Biochemist: An arginine on a loop, close to a cluster of aspartates, marks this site on a bacterial polymerase beta nucleotidyltransferase domain-containing protein.

The target: MQIRERDLKILQAIFSRFASVRRVLLFGSRATGTARRASDIDLAVVAPEMSPSEWTELAEQVEESSIIYRIDLVRLDTLPEGTLKEYILREGIPIYQAGES

The starting antibody Fv: VH: EVQLQESGPSLVKPSQTLSLTCSVTGDSVTRDSWSWIRKFPGNKLEYMGYIDDDGDTYYHPSLKSRISITRDTSKNQHYLQLSSVTTEDTATYYCANSDLRYWGEGTLVTVSA VL: DIVLTQSPATLSVTPGDSVSLSCRASQSVEFQFHWYQQKSHESPRLLIKYIVILESGIPSRFSGSGSGTDFTLSINSVETEDFGMYFCQQSNSLPPTFGGGTKLEIK

Predicted structure:
Amino acid sequence: MQIRERDLKILQAIFSRFASVRRVLLFGSRATGTARRASDIDLAVVAPEMSPSEWTELAEQVEESSIIYRIDLVRLDTLPEGTLKEYILREGIPIYQAGES
Amino acid sequence: EVQLQESGPSLVKPSQTLSLTCSVTGDSVTRDSWSWIRKFPGNKLEYMGYIDDDGDTYYHPSLKSRISITRDTSKNQHYLQLSSVTTEDTATYYCANSDLRYWGEGTLVTVSA
Amino acid sequence: DIVLTQSPATLSVTPGDSVSLSCRASQSVEFQFHWYQQKSHESPRLLIKYIVILESGIPSRFSGSGSGTDFTLSINSVETEDFGMYFCQQSNSLPPTFGGGTKLEIK
């Protein structure tokens, strides 16, 4: 997993502010270890009960964070069944889980 | 929003070096890698290479002996040099970010005597 | 290099038709497969990332599907602004490669 520890902690703190976020999975090149240092951070968010307004607020907090890399948030619950969703569920690296201490 | 703009000569003679500049403006706080892509007559797109934020490069194997990608971070610019050009290098040249989401406007470079 | 073969090369349609564009990869590209649109005198525009994820600002009439080596871009009820070139692109292996394109044109 190719994410700086400080960035991981920032993300976890943001996600913890939203009760509707159940877990977050890292996918893409940073999960497979093929990333260049400036590659995007691809995150799949599991939040089946999150409202559209909550999703917008989550995305804004992530964008306004001090993380210097571009972050693509994808809502896993809205992805069609198929190759991408199967990959994320199989190979995605958990970076946040609600209720985890 | 990131904006990219290519600049440089539109006409280059065979055997010379093609030199282009990509200027990046807008939200430059986000680090990225910068790519060069060209489109030949006939709509063939070719990925040429990239330079990352540490200055490490990747070059397409067919271009490796002739290509150089460099940068000046103080100017938010990166540069393409392609040496020993022939008429087969005539193309529209684009710069783009690492995941090819943001593209410059493109610049046509014609290689002709 | 992974070769992406697009078909058909040209697709002539009337606005309101629904269409599908095909792209086949010479080997698996897993989920690292993308679609671009390029209109005359414009730069390529990312439409769909990772087979299925519609980019912000792209109309919902566009959708993507497929797996492994066979991929499809679908446009429900083509509008006049949709005419132009469409390219597939893979990022699973270096060098990234593009398909030869499909021209969507008015009948």

Structural biologist: Structures and binding outcomes here are all computed, not measured. Numbering runs sequentially along each chain, and residues without VH or VL are the target's. Each variant is compared with the reference, the best design so far.

Biochemist: Take VH Ser33 to Arg with VH Asp99 to Glu. The serine grazes Arg36 and Ala38; the aspartate lies against Asp40, near Asp72.

Structural biologist: Predicted affinity falls. VH Arg33 sits near Arg36, probably adding repulsion, while VH Glu99 still faces Asp40.

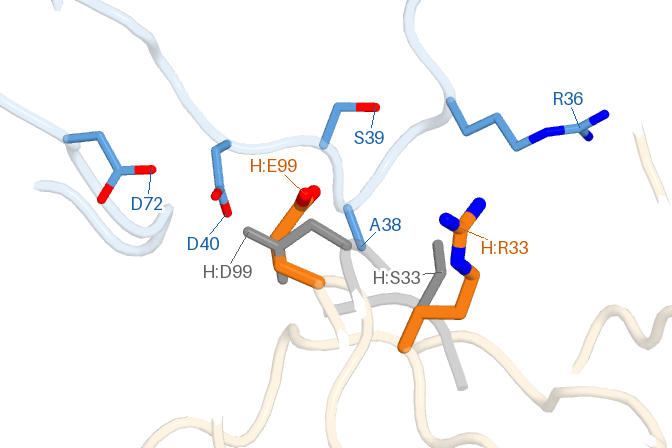
VH Ser33 to Arg and Asp99 to Glu near Arg36 and Asp40, with old side chains gray, new ones orange and target residues blue. These views use one predicted model apiece and draw its polar contacts as dashes; the text follows the consensus of the predictions, so the two can differ.

Biochemist: What about VH Arg31 to Ser with VL Ile53 to Gln? The arginine's backbone hydrogen-bonds to Ile68's; the isoleucine contacts Val74, Leu79 and Leu84.

Structural biologist: Binding becomes far less likely, by the model, and no reliable pose emerges. Polar glutamine may suit that hydrophobic patch poorly, though either mutation could be responsible.

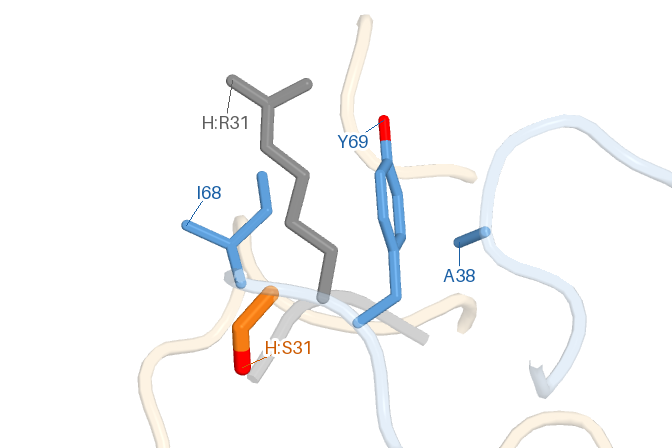
VH Arg31 to Ser beside Ile68 and Tyr69.

Biochemist: VL Tyr50 touches Phe27 and Leu84 and hydrogen-bonds to Asp42. And VL Tyr50 to Glu?

Structural biologist: Predicted affinity falls sharply, leaving the pose uncertain. Glutamate presumably sacrifices ring packing and brings negative charge toward Asp42.

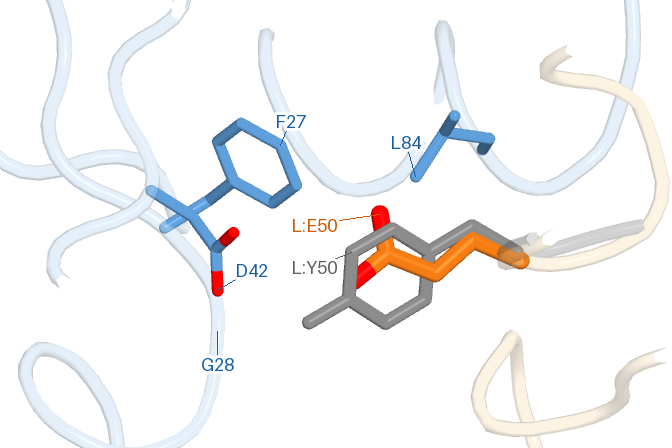
VL Tyr50 to Glu, overlaid on the earlier pose, near Phe27, Asp42 and Leu84.

Biochemist: Does VL Ile53 to Tyr suit the Val74, Leu79 and Leu84 patch?

Structural biologist: This variant is much less likely to bind, by the model, and has no dependable placement. The ring may be too bulky.

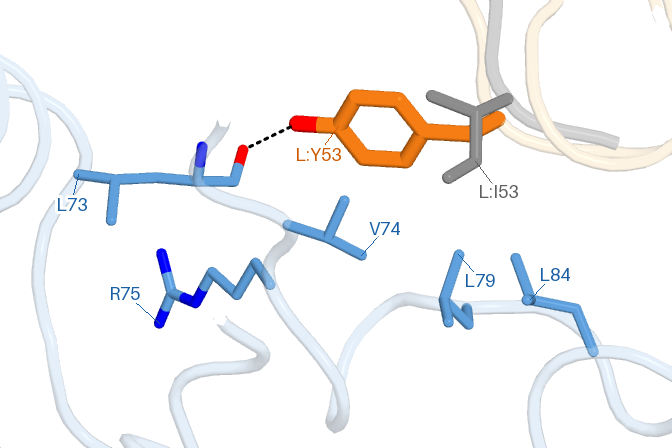
VL Ile53 to Tyr by Val74, Leu79 and Leu84.

Biochemist: Consider VH Asp54 to Glu, at a salt bridge with Arg37, plus VL Tyr50 to Lys, opposite Asp42.

Structural biologist: Predicted affinity drops steeply, with no settled pose. Complementary charge may not replace the tyrosine ring, although the VH mutation could contribute.

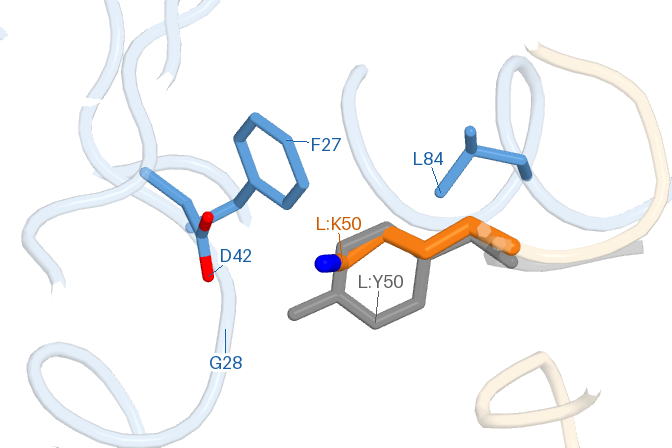
VL Tyr50 to Lys near Phe27, Asp42 and Leu84.

Biochemist: And VH Asp54 to Asn with VL Lys49 to Asn? The aspartate pairs with Arg37, the framework lysine with Asp40 and Asp72.

Structural biologist: By the model, binding is far less likely, and the pose is unresolved. Neutralizing both residues plausibly costs their salt bridges.

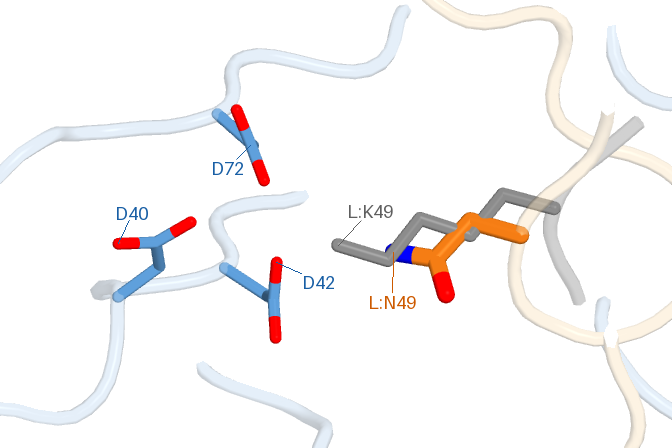
VL Lys49 to Asn by Asp40, Asp42 and Asp72.

Biochemist: VL Phe31 rests against Gly28, Leu84 and Tyr87. What does VL Phe31 to Tyr do?

Structural biologist: Predicted affinity rises, making this the reference. The ring keeps those neighbors and adds Phe27, and a hydrogen bond forms to Gly28's backbone. The hydroxyl probably anchors the ring.

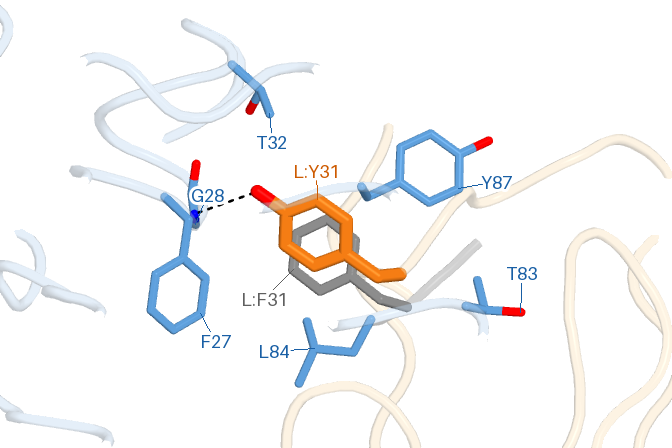
VL Phe31 to Tyr among Phe27, Gly28, Leu84 and Tyr87.

Biochemist: Suppose VH Arg31 to Leu, against Ile68 and Tyr69, accompanies VL Tyr31 to Phe, at that Gly28 bond.

Structural biologist: Predicted affinity falls. Leucine preserves the arginine's contacts, so the lost Gly28 bond is the likelier cause.

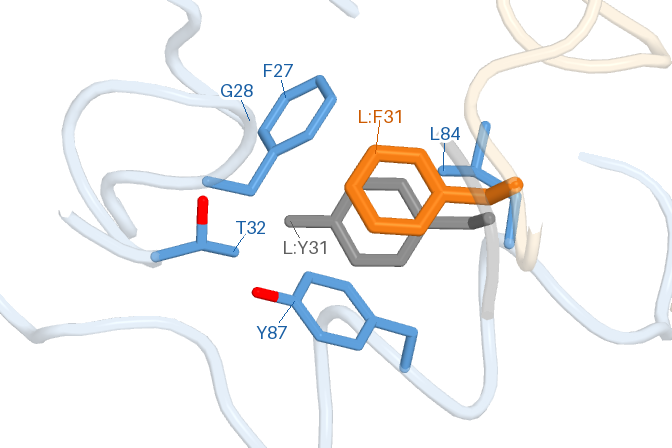
VL Tyr31 to Phe near Gly28 and Tyr87.

Biochemist: How about VH Asp99 to Phe with VH Arg101 to Pro? The aspartate lies near Asp40 and Asp42; the arginine bridges Asp40 and Asp72.

Structural biologist: The pair is less likely to bind, by the model. Phenylalanine only brushes Ser39, and proline Arg70. Losing the arginine's salt bridges may outweigh any relief from repulsion.

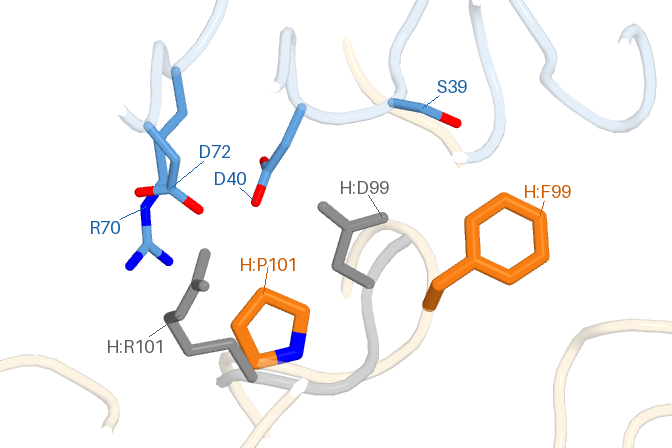
VH Asp99 to Phe and Arg101 to Pro around Asp40, Arg70 and Asp72.

Biochemist: Take VH Thr30 to Ser, against Tyr69 and Arg70, with VL Tyr31 to Phe, again at Gly28.

Structural biologist: Predicted affinity falls a long way. Serine holds no lasting contact and the Gly28 bond disappears, suggesting that both the methyl and the hydroxyl help.

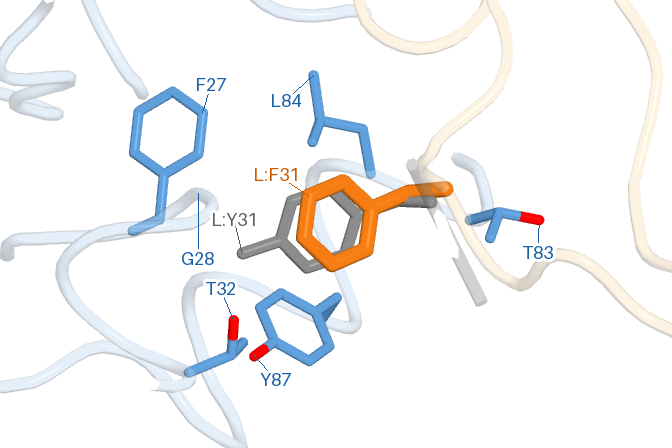
VL Tyr31 to Phe beside Phe27, Gly28 and Leu84.

Biochemist: And VH Ser98 to Gly with VL Glu30 to Gln? The serine's backbone bonds to Arg36; the glutamate touches Tyr87 near Glu91.

Structural biologist: Binding is more likely, by the model, and both mutations enter the reference. The Arg36 bond and Tyr87 contact persist, and VH Asp99 gains a salt bridge with Arg36. Less repulsion from Glu91 or a more accommodating loop could explain it.

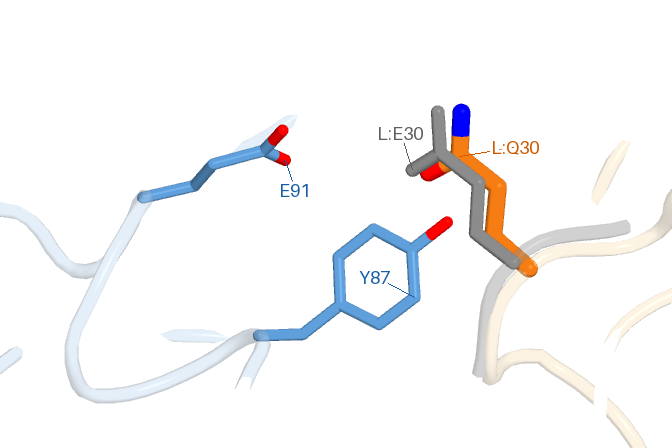
VL Glu30 to Gln near Tyr87 and Glu91.

Biochemist: VH Asp52 hydrogen-bonds to the backbone of Arg37 and Ala38, and VH Tyr102 to Arg70. What of VH Asp52 to Glu with VH Tyr102 to Val?

Structural biologist: Predicted affinity declines. Glutamate keeps only the Arg37 bond, valine loses Arg70, and VH Asp53 lets go of Arg37. The longer acid may fit this loop less well.

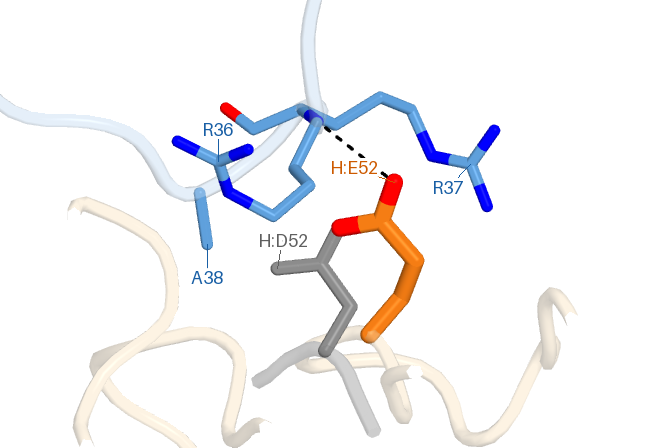
VH Asp52 to Glu by Arg36, Arg37 and Ala38.

Biochemist: What about VL Tyr31 to His and VL Tyr50 to Arg, whose tyrosines bond to Gly28 and Asp42 respectively?

Structural biologist: The model finds binding far less likely and offers no trustworthy pose. Both tyrosines contact Phe27 and Leu84, packing that these more polar replacements probably cannot reproduce.

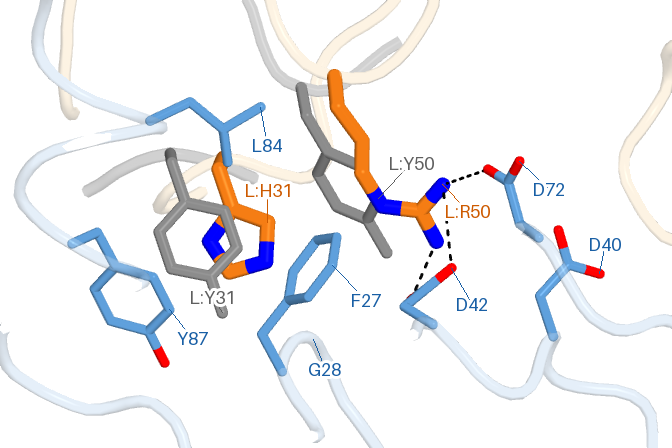
VL Tyr31 to His and Tyr50 to Arg around Phe27, Asp42 and Leu84.

Biochemist: Consider VH Asp99 to Tyr, at the Arg36 salt bridge, with VL Gln30 to Leu, against Tyr87.

Structural biologist: Predicted affinity falls steeply. Leucine retains Tyr87, but tyrosine bonds to Ser29 and Ser39 instead of Arg36, and VL Lys49 loses Asp40. Disrupted charge pairing is a plausible cause.

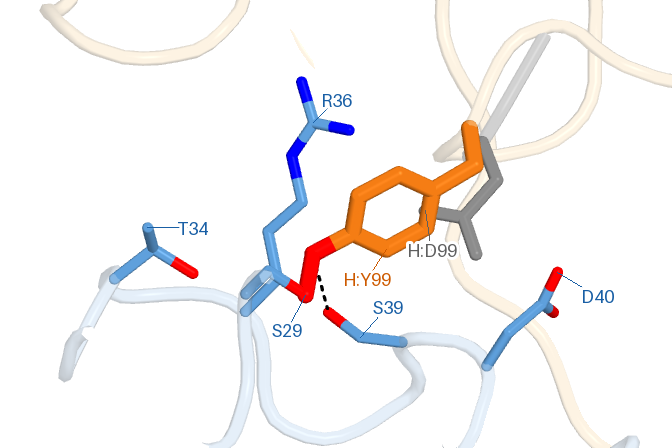
VH Asp99 to Tyr among Ser29, Arg36, Ser39 and Asp40.

Biochemist: And VL Tyr31 to Ala with VL Ile53 to Pro? Both originals touch Leu84 and its hydrophobic neighbors.

Structural biologist: This variant is much less likely to bind, by the model. Alanine reaches only Tyr87 and proline only Leu84, probably leaving the patch poorly covered.

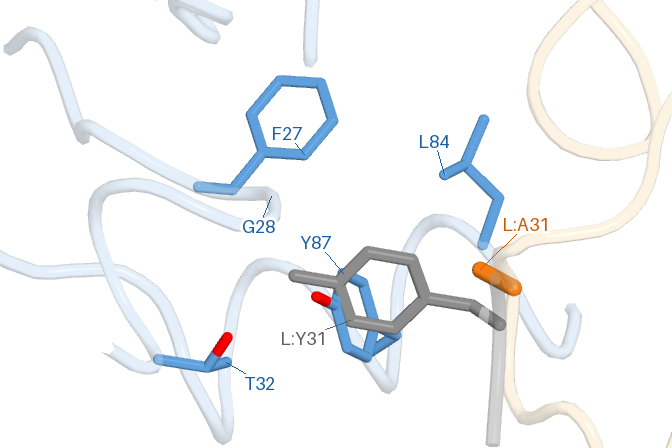
VL Tyr31 to Ala near Gly28, Leu84 and Tyr87.

Biochemist: Take VH Arg31 to Val, against Ile68, with VL Gln32 to Leu, where glutamine hydrogen-bonds to Thr32.

Structural biologist: Predicted affinity rises, and both join the reference. Valine contacts Ile68 and Tyr69 and regains the backbone bond to Ile68, VH Thr30 settles alongside, and leucine meets Ser29. Closer packing at either site may be responsible.

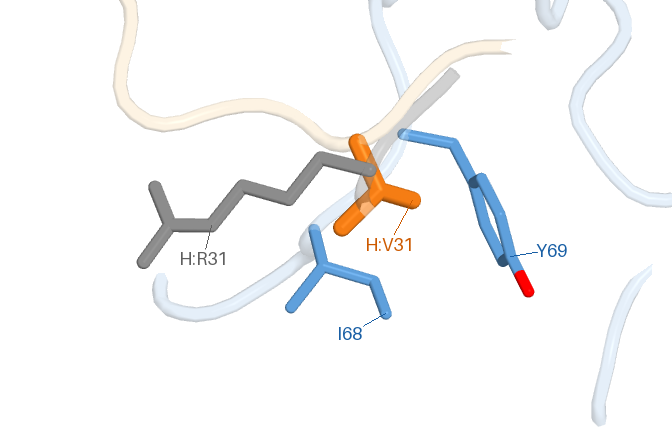
VH Arg31 to Val against Ile68 and Tyr69.

Biochemist: What about VH Asp53 to Asn and VH Asp99 to Asn? They form salt bridges with Arg37 and Arg36 respectively.

Structural biologist: Binding is less likely, by the model. VH Asn53 only skims Ala38, while VH Asn99 hydrogen-bonds to Asp40. That seems poor compensation for the lost charge pairs.

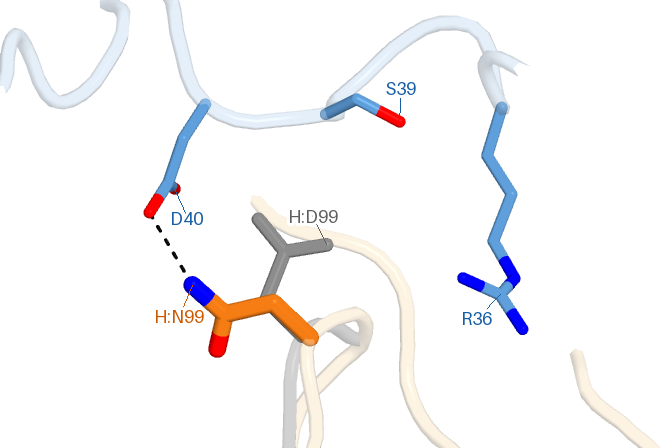
VH Asp99 to Asn near Arg36, Ser39 and Asp40.

Biochemist: Which design comes out best?

Structural biologist: The one carrying VH Arg31 to Val and Ser98 to Gly, with VL Glu30 to Gln, Phe31 to Tyr and Gln32 to Leu. Its predicted affinity is far above the start's, and its modelled interface is confident.

Its sequence: VH: EVQLQESGPSLVKPSQTLSLTCSVTGDSVTVDSWSWIRKFPGNKLEYMGYIDDDGDTYYHPSLKSRISITRDTSKNQHYLQLSSVTTEDTATYYCANGDLRYWGEGTLVTVSA VL: DIVLTQSPATLSVTPGDSVSLSCRASQSVQYLFHWYQQKSHESPRLLIKYIVILESGIPSRFSGSGSGTDFTLSINSVETEDFGMYFCQQSNSLPPTFGGGTKLEIK

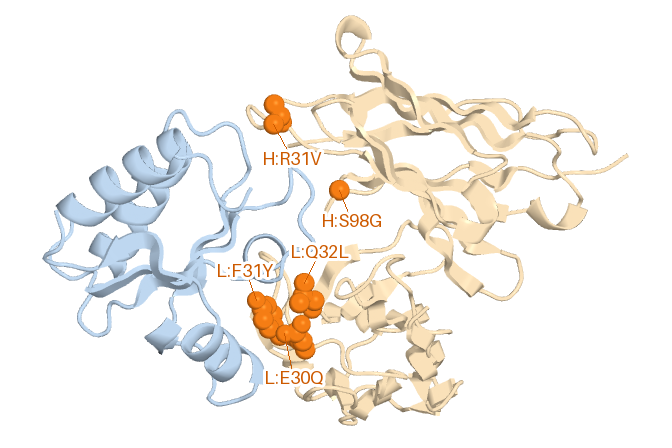
The final complex, target pale blue and binder pale orange, with mutated side chains as orange spheres.

Biochemist: So what does this target want?

Structural biologist: The predictions favor tyrosines at VL positions 31 and 50, covering Phe27 and Leu84 while bonding to Gly28 and Asp42, and VL Ile53 against Val74, Leu79 and Leu84. They favor aspartates at VH 52, 53 and 99 for the Arg36 and Arg37 loop, and VH Arg101 and VL Lys49 for Asp40 and Asp72. VH Thr30 and Val31 suit Ile68 and Tyr69. Much of this rests on paired mutations, so individual contributions remain uncertain. The predictions argue against removing those salt bridges, putting charge in place of VL Tyr50, replacing VL Ile53 with something bulky or polar, and placing like charges beside Arg36 or Glu91.